# Mutating a nanobody against a polyketide cyclase

The target is a Pseudomonadota protein of the polyketide cyclase / dehydrase and lipid transport family.

Target sequence: MQSDYPETFEREMGCTVDEWLGWLPAAIGDHPWVRDGDAVRVNLGAGTLTLEWRPLPPRQIALIRLPRLWVRFAFAGVDADMRRRFMRRFDLYMQRGGG

Starting nanobody, numbered sequentially along the chain: QVQLVESGGGLVQAGDSLTLSCAASGRTFGILAMGWFRQHPGKEREFVASILRFSGTTYYADSVKGRFTISRDDVKNMVYLQMNSLKPEDTAVYYCAALVQFFVGAESGEEFYWGQGTQVTVSS

A model of the two together, with the target as the first chain:
Amino acid sequence: MQSDYPETFEREMGCTVDEWLGWLPAAIGDHPWVRDGDAVRVNLGAGTLTLEWRPLPPRQIALIRLPRLWVRFAFAGVDADMRRRFMRRFDLYMQRGGG
Amino acid sequence: QVQLVESGGGLVQAGDSLTLSCAASGRTFGILAMGWFRQHPGKEREFVASILRFSGTTYYADSVKGRFTISRDDVKNMVYLQMNSLKPEDTAVYYCAALVQFFVGAESGEEFYWGQGTQVTVSS
Repeated sequence: MQSDYPETFEREMGCTVDEWLGWLPAAIGDHPWVRDGDAVRVNLGAGTLTLEWRPLPPRQIALIRLPRLWVRFAFAGVDADMRRRFMRRFDLYMQRGGG
Repeated sequence: QVQLVESGGGLVQAGDSLTLSCAASGRTFGILAMGWFRQHPGKEREFVASILRFSGTTYYADSVKGRFTISRDDVKNMVYLQMNSLKPEDTAVYYCAALVQFFVGAESGEEFYWGQGTQVTVSS
């Protein structure tokens, strides 16, 4: 069912930076956040989440170029249950295109 | 699990037009791209056209550029292939395909899904 989320992890997102930035506010939801360059820091009460990203070379299949974005998630002071609740909602909104 | 169902194939004359449709159902929220491949008798599947879900960017094989147009209806989860100026060499089974990204906790993956195929036959 739902796996744990470690305090720090990285994944690839199948999107451009512009798409990611467009989706990000809704995916973060009501939590306060600030952006600094290619990173944001989200306030999760007693703890924080730092997101940082960079574009990767597109994945190429014949003539098709699929966008790729590297994203690092770094939680500090956030227990496993809160990480799971945040990420479940976050991923839902990201897969729906910021919804 | 994504299910893809093609329709619109058939027998037409050279120079005719035909529209193929592909309906996606199931867990469609992870689709990154949809497209069409085709398989000529005795050959391997070859790429025809694709469209990226979010940007709408399209890609075409050289052999169909200018004649085929891929489009998408996000509300209906439909992808269409408009095939104009059809030639006997376009005769093939056409397959809808979807590239789907999924997440399992902190991990991610990608998987292709295929439809059953629809026959297009273009006679001289």

Every structure and every effect on binding here is computed from a model of the interface, not measured.

## L32F and F102H

The nanobody's Leu32, in CDR1, rests on target Gly14, while its Phe102, in CDR3, grazes target Gln95. What happens with L32F and F102H?

Prediction: Computed binding goes down, and the starting design remains the incumbent. The candidate has no reliable pose, so contacts cannot explain the loss.

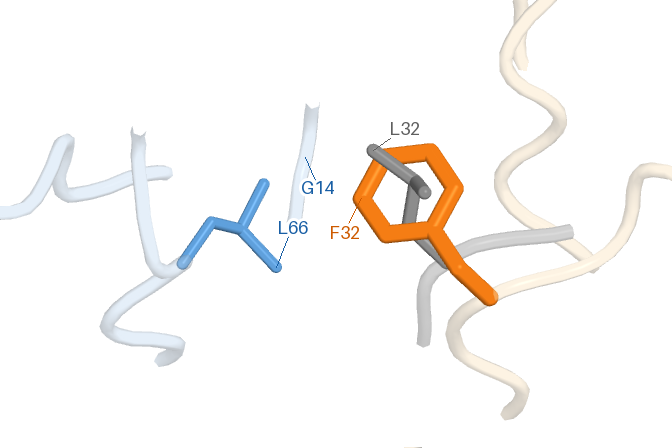
L32F near target Gly14 and Leu66, with the old side chain gray, the new one orange and target residues blue. Dashes in these pictures mark polar contacts in a single prediction; the text follows the consensus of the predictions, so the two can differ.

## Y59L, F103Y, G105M and A106L

In CDR2, Tyr59 lies against target Ile64 and Arg65, hydrogen-bonding to the latter's backbone. In CDR3, Phe103 touches target Arg11, Met13, Asp91 and Gln95, Gly105's backbone bonds to target Arg11, and Ala106 meets target Phe9. How do Y59L, F103Y, G105M and A106L fare?

Prediction: The predicted effect is strongly negative. No dependable pose emerges. Enlarging three nearby CDR3 residues may crowd the loop, but none can be blamed alone.

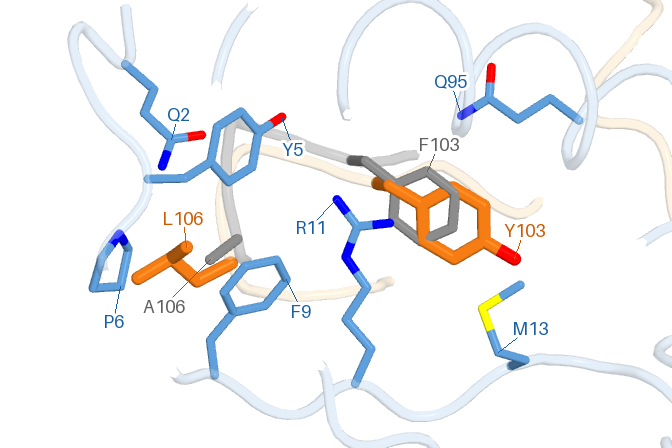
F103Y and A106L near target Phe9, Arg11, Met13 and Gln95.

## R53D and Y59Q

CDR2's Arg53 hydrogen-bonds to the backbone of target Gln95, and Tyr59 sits on target Ile64 and Arg65. Do R53D, a charge reversal, and Y59Q matter?

Prediction: Computed binding is essentially unchanged, and the incumbent stays. Asp53 makes no lasting contact, but Gln59 bonds to the backbone of target Leu63 and Arg65, and the nanobody's Gly30 reaches the backbone of target Gln95. New bonds may offset the loss.

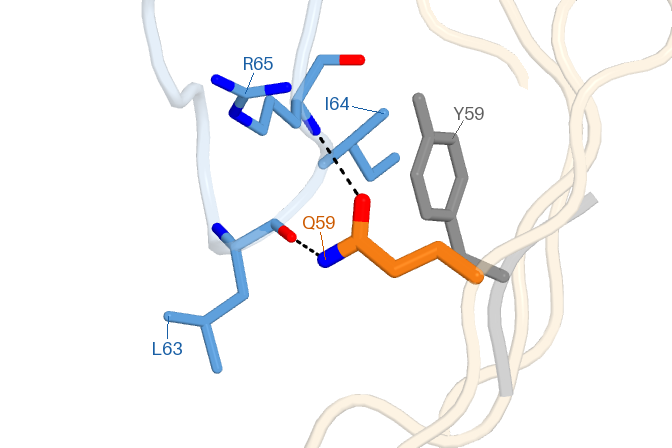
Y59Q beside target Leu63, Ile64 and Arg65.

## Q101G and F112W

CDR3's Gln101 hydrogen-bonds to the backbone of target Glu12 and Gly14, and through its own backbone to target Gln95. Phe112, also in CDR3, touches target Ile61. What follows from Q101G with F112W?

Prediction: Computed binding goes down sharply, leaving no trustworthy pose. Glycine cannot supply the amide's bonds, a possible cause, though this pair cannot separate the mutations.

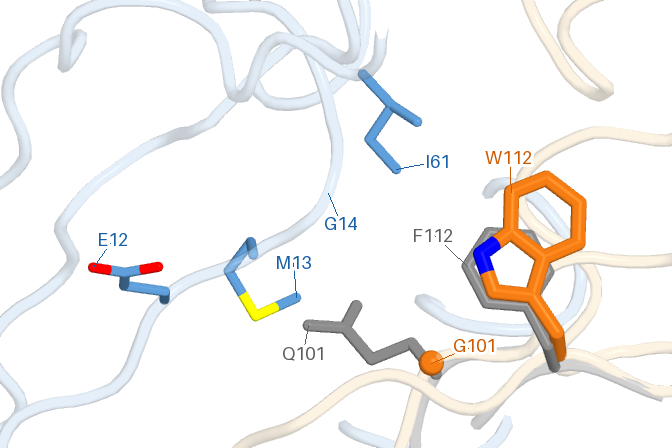
Q101G and F112W laid onto the earlier design's pose, near target Glu12, Gly14 and Ile61.

## G109K and F112W

CDR3's Gly109 has no stable contact, and Phe112 leans on target Ile61. What if F112W comes with G109K?

Prediction: The predicted effect is positive, making this the incumbent. Trp112 meets target Ile64, a hydrophobic partner for its broad ring, and the nanobody's Ser108 bonds to the backbone of target Glu12. Lys109 makes no persistent contact. Since tryptophan is tolerated here, Q101G becomes the likelier cause of the previous loss.

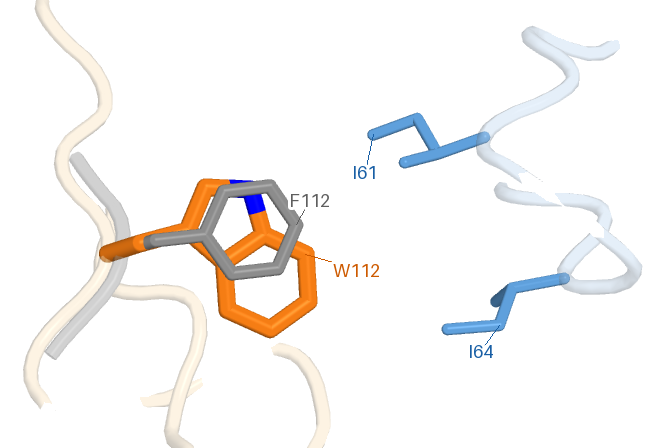
F112W with target Ile61 and Ile64.

## L99Y and A106P

In CDR3, Leu99 touches target Leu66. Ala106 lies on target Phe9, its backbone bonding to target Asp4 and Arg11. Where do L99Y and A106P lead?

Prediction: Computed binding goes up, and both mutations join the incumbent. Tyr99 spans target Ile61 and Leu66. Pro106 gives up the bond to target Asp4 but keeps that to Arg11, nestling against target Tyr5, Pro6 and Phe9. Proline suits aromatic neighbours and may stiffen the loop, though either mutation could account for the gain.

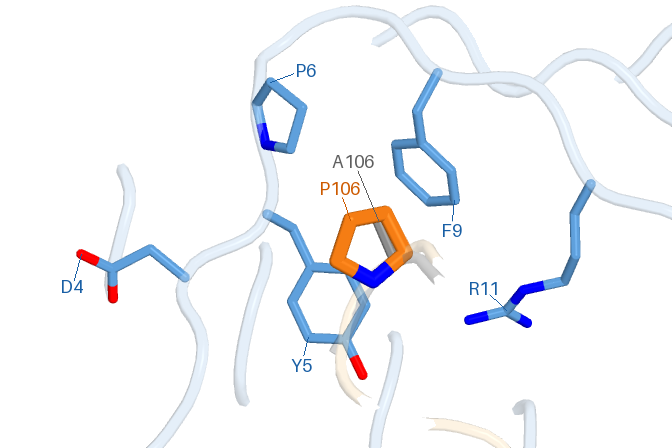
A106P among target Tyr5, Pro6, Phe9 and Arg11.

## L32A and Y59S

The nanobody's Leu32 covers target Gly14. Its Tyr59 now runs along target Leu63, Ile64 and Arg65, bonding to the last one's backbone. What does shrinking them with L32A and Y59S do?

Prediction: The predicted effect is negative, so neither is kept. Ala32 loses contact, Ser59 reaches only target Leu63, and the nanobody's Gln101 loses its bonds to the target backbone. Reduced packing may loosen neighbouring contacts.

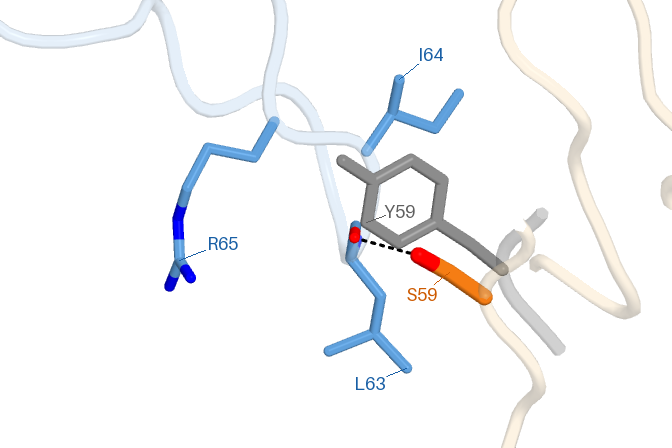
Y59S beside target Leu63, Ile64 and Arg65.

## Q101G and G105I

The nanobody's Gln101 bonds to target Glu12, Gly14 and Gln95, and its Gly105 backbone to target Arg11. How does the interface take Q101G with G105I?

Prediction: Down goes computed binding, by a large margin, with no credible pose. Both removing side chain 101 and adding bulk at 105 have now twice accompanied this result, although neither is isolated.

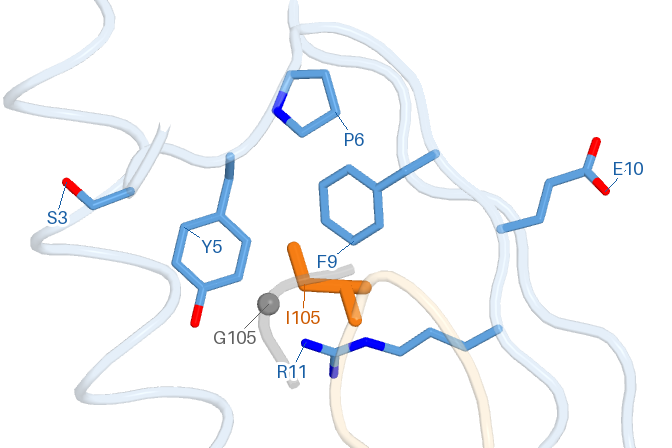
G105I near target Phe9, Glu10 and Arg11.

## L32H, Q101L, F103S and P106S

The nanobody's Leu32 touches target Gly14, and its Gln101 bonds to target Glu12, Gly14 and Gln95. Phe103 fits among target Arg11, Met13, Asp91 and Gln95, while Pro106 meets target Tyr5, Pro6, Phe9 and Arg11. What comes of L32H, Q101L, F103S and P106S?

Prediction: The predicted effect is heavily negative. His32 bonds to target Gly14 and Ser103 to target Arg11, but Leu101 only touches target Met13, and Ser106 keeps just target Pro6 and Phe9. The new bonds apparently cannot repay the lost ring packing and amide bonds.

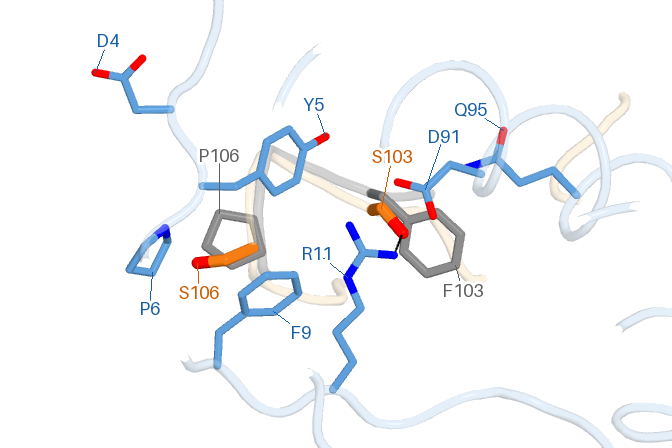
P106S and F103S near target Pro6, Phe9, Arg11 and Gln95.

## Y99N and P106M

The nanobody's Tyr99 lies across target Ile61 and Leu66, and its Pro106 meets target Tyr5, Pro6, Phe9 and Arg11. Do Y99N and P106M help or hurt?

Prediction: Computed binding goes down, and the incumbent holds. Asn99 scarcely reaches the hydrophobic pair, and Met106 loses target Tyr5 and the bond to Arg11. A short polar residue and a flexible chain probably fit less snugly than the rings.

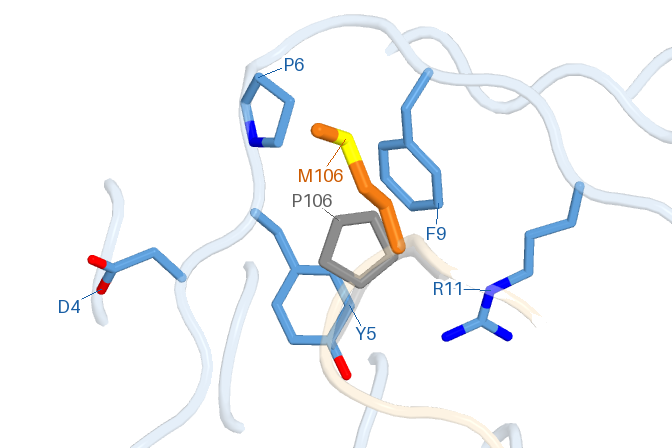
P106M beside target Tyr5, Pro6, Phe9 and Arg11.

## G30Q, T58I and E110P

CDR1's Gly30 brushes target Gln95, CDR2's Thr58 has no regular contact, and CDR3's Glu110 sits near the like-charged target Glu12. What do G30Q, T58I and E110P bring?

Prediction: The predicted effect is positive, and this candidate becomes the incumbent. Gln30 lies against target Trp23 and Gln95 and bonds to the backbone of target Met94. Pro110 rests on target Glu12, its backbone bonding to target Arg59, while Ile58 stays out of contact. Added reach and relief of repulsion may both contribute.

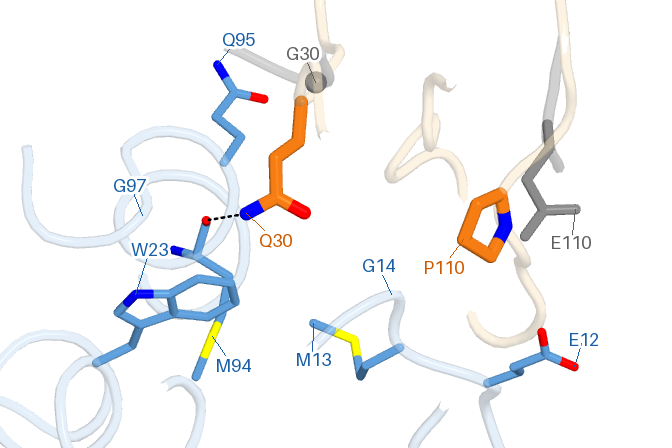
G30Q and E110P near target Glu12, Trp23, Met94 and Gln95.

## F29Y and F54L

CDR1's Phe29 now only skims target Gln95, while CDR2's Phe54 presses on target Glu19, Trp23 and Gly97. What should we expect from F29Y and F54L?

Prediction: Computed binding goes down steeply. Tyr29 settles on target Gln95, but Leu54 loses target Gly97 and the nanobody's Gln30 leaves target Trp23. That tryptophan may prefer an aromatic neighbour, or the tyrosine may displace CDR1.

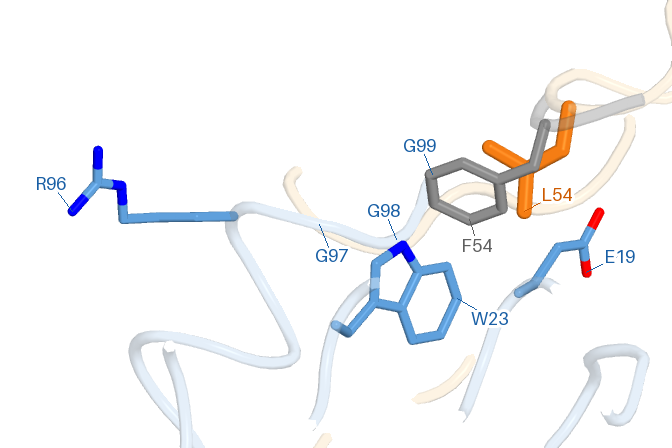
F54L near target Glu19, Trp23 and Gly97.

## F29G, A33V, L52F and R53S

The nanobody's Phe29 lightly touches target Gln95, as its Arg53 does target Gln95 and Arg96. CDR1's Ala33 grazes target Leu66, on which CDR2's Leu52 rests. How about F29G, A33V, L52F and R53S?

Prediction: Computed binding goes up, and all four enter the incumbent. Gly29's backbone bonds to target Gln95, and Phe52 covers target Ile64 and Leu66. Val33 remains marginal and Ser53 is out of contact. Trimming underused side chains while extending hydrophobic packing is a plausible explanation.

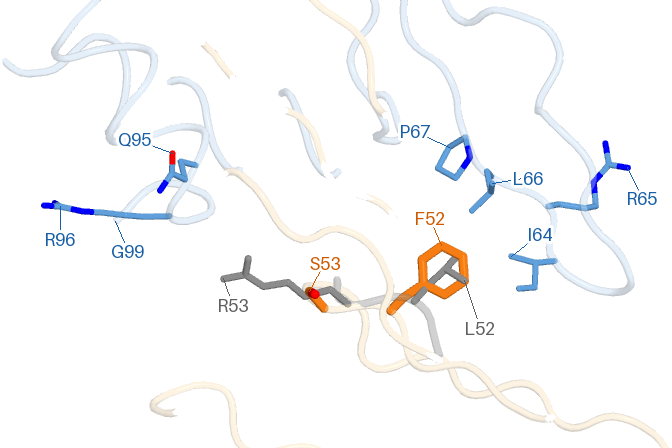
L52F and R53S near target Ile64, Leu66, Gln95 and Arg96.

## Q30G and Y99L

The nanobody's Gln30 engages target Trp23, Met94 and Gln95. Its Tyr99 now hydrogen-bonds to target Arg59 and touches target Leu66. What happens when Q30G and Y99L restore the starting residues?

Prediction: The predicted effect is severely negative, and the pose becomes uncertain. Earlier designs held a pose with these residues, so the incumbent may have come to depend on the amide, the phenol or both.

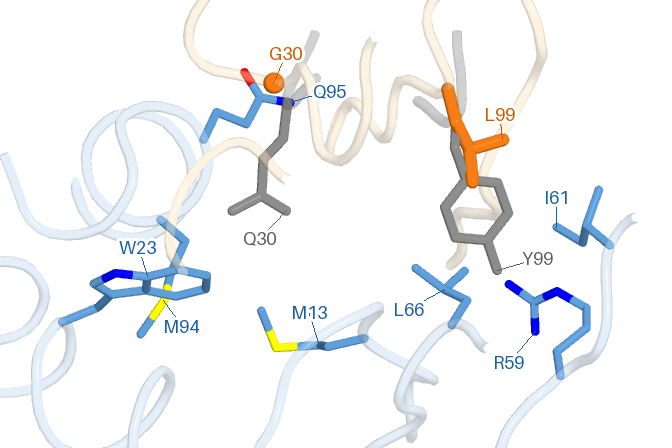
Q30G and Y99L near target Trp23, Arg59, Leu66 and Met94.

## F52Y, Q101R, S108I and P110F

The nanobody's Phe52 covers target Ile64 and Leu66. Its Gln101 and Ser108 bond to the backbone of target Glu12, which Pro110 also touches. How do F52Y, Q101R, S108I and P110F compare?

Prediction: Computed binding goes far down. Tyr52 leaves target Ile64 and bonds to Glu19, while Arg101 bonds to the backbone of target Met13 and Met94. Ile108 touches target Glu12 and Met13, and Phe110 target Gly14. The bonds to target Glu12 vanish, as does Gln30's bond to target Met94, suggesting that bulk shifts the fit.

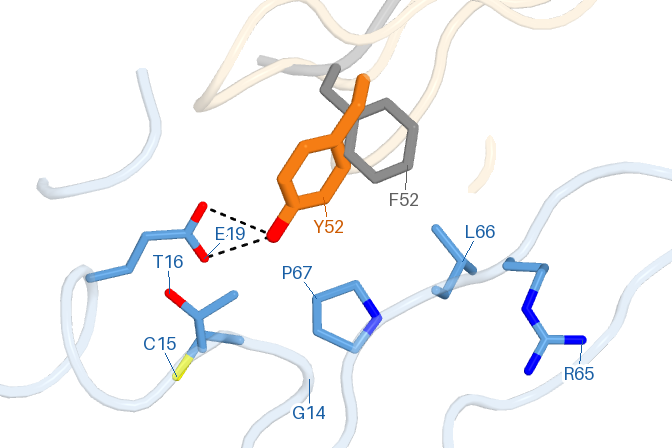
F52Y near target Glu19, Leu66 and Pro67.

## F52L and Q101R

Again the nanobody's Phe52 lies on target Ile64 and Leu66, and its Gln101 bonds to target Glu12. What about F52L with Q101R?

Prediction: The predicted effect is negative, so the incumbent stands. Leu52 touches only target Leu66. Arg101 keeps the backbone bond, but the nanobody's Ser108 and Lys109 lose target Glu12. Thinner packing or a disturbed CDR3 could be responsible.

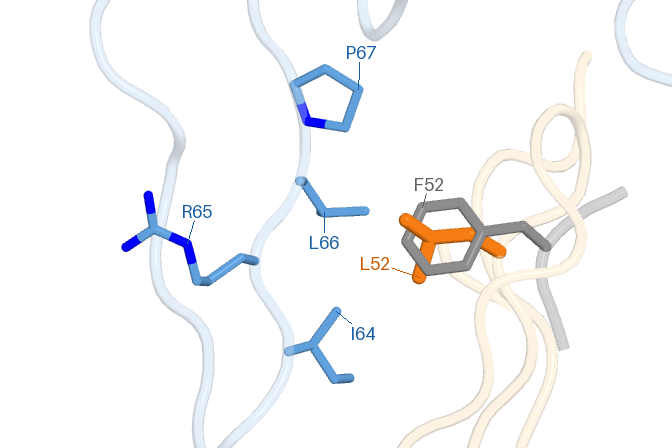
F52L beside target Ile64 and Leu66.

## F52W and P106L

The nanobody's Phe52 spans target Ile64 and Leu66, and its Pro106 meets target Tyr5, Pro6, Phe9 and Arg11. What do the larger residues of F52W and P106L do?

Prediction: Computed binding goes down markedly. Trp52 spreads across target Ile64 to Pro67, and Leu106 retains the packing partners. However, backbone bonds from position 106 to target Arg11 and from Ser108 to target Glu12 disappear. Loop shape may matter more than added surface.

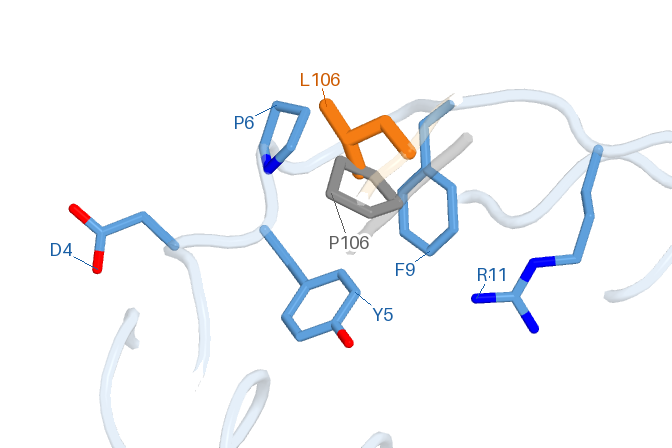
P106L beside target Tyr5, Pro6, Phe9 and Arg11.

## What this target wants

The best design is the incumbent established by F29G, A33V, L52F and R53S, also carrying G30Q, T58I, L99Y, A106P, G109K, E110P and F112W. Its modelled interface is confident, and its predicted binding is far above the start.

Final sequence: QVQLVESGGGLVQAGDSLTLSCAASGRTGQILVMGWFRQHPGKEREFVASIFSFSGTIYYADSVKGRFTISRDDVKNMVYLQMNSLKPEDTAVYYCAAYVQFFVGPESKPEWYWGQGTQVTVSS

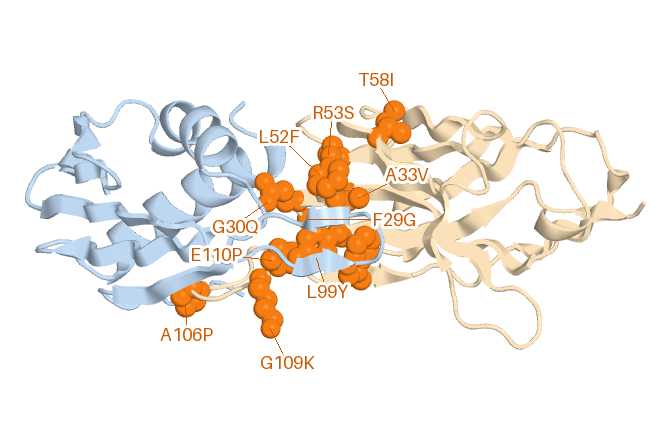
The final complex, with the target pale blue, the nanobody pale orange and side chains that differ from the start as orange spheres.

The predictions favor a CDR3 fitted closely to the target strand from Phe9 to Met13. The nanobody's Gln101 amide and Ser108 backbone bond to target Glu12, Phe103 packs between that strand and the helix bearing target Gln95, and Gly105 and Pro106 offer their backbones to target Arg11.

They also favor aromatic rings at nanobody positions 47, 52, 99 and 112 over the largely hydrophobic target stretch from Ile61 to Leu66. Around target Trp23 and Gln95, the preferred nanobody residues are a small Gly29, a hydrogen-bonding Gln30 and an aromatic Phe54, with Leu32 on nearby target Gly14.

Because mutations always came in groups, individual preferences remain inferences. The predictions argue against replacing the nanobody's Gln101, Phe103 or Pro106, adding bulk at 105, enlarging the ring at 52, or placing an acid beside target Glu12.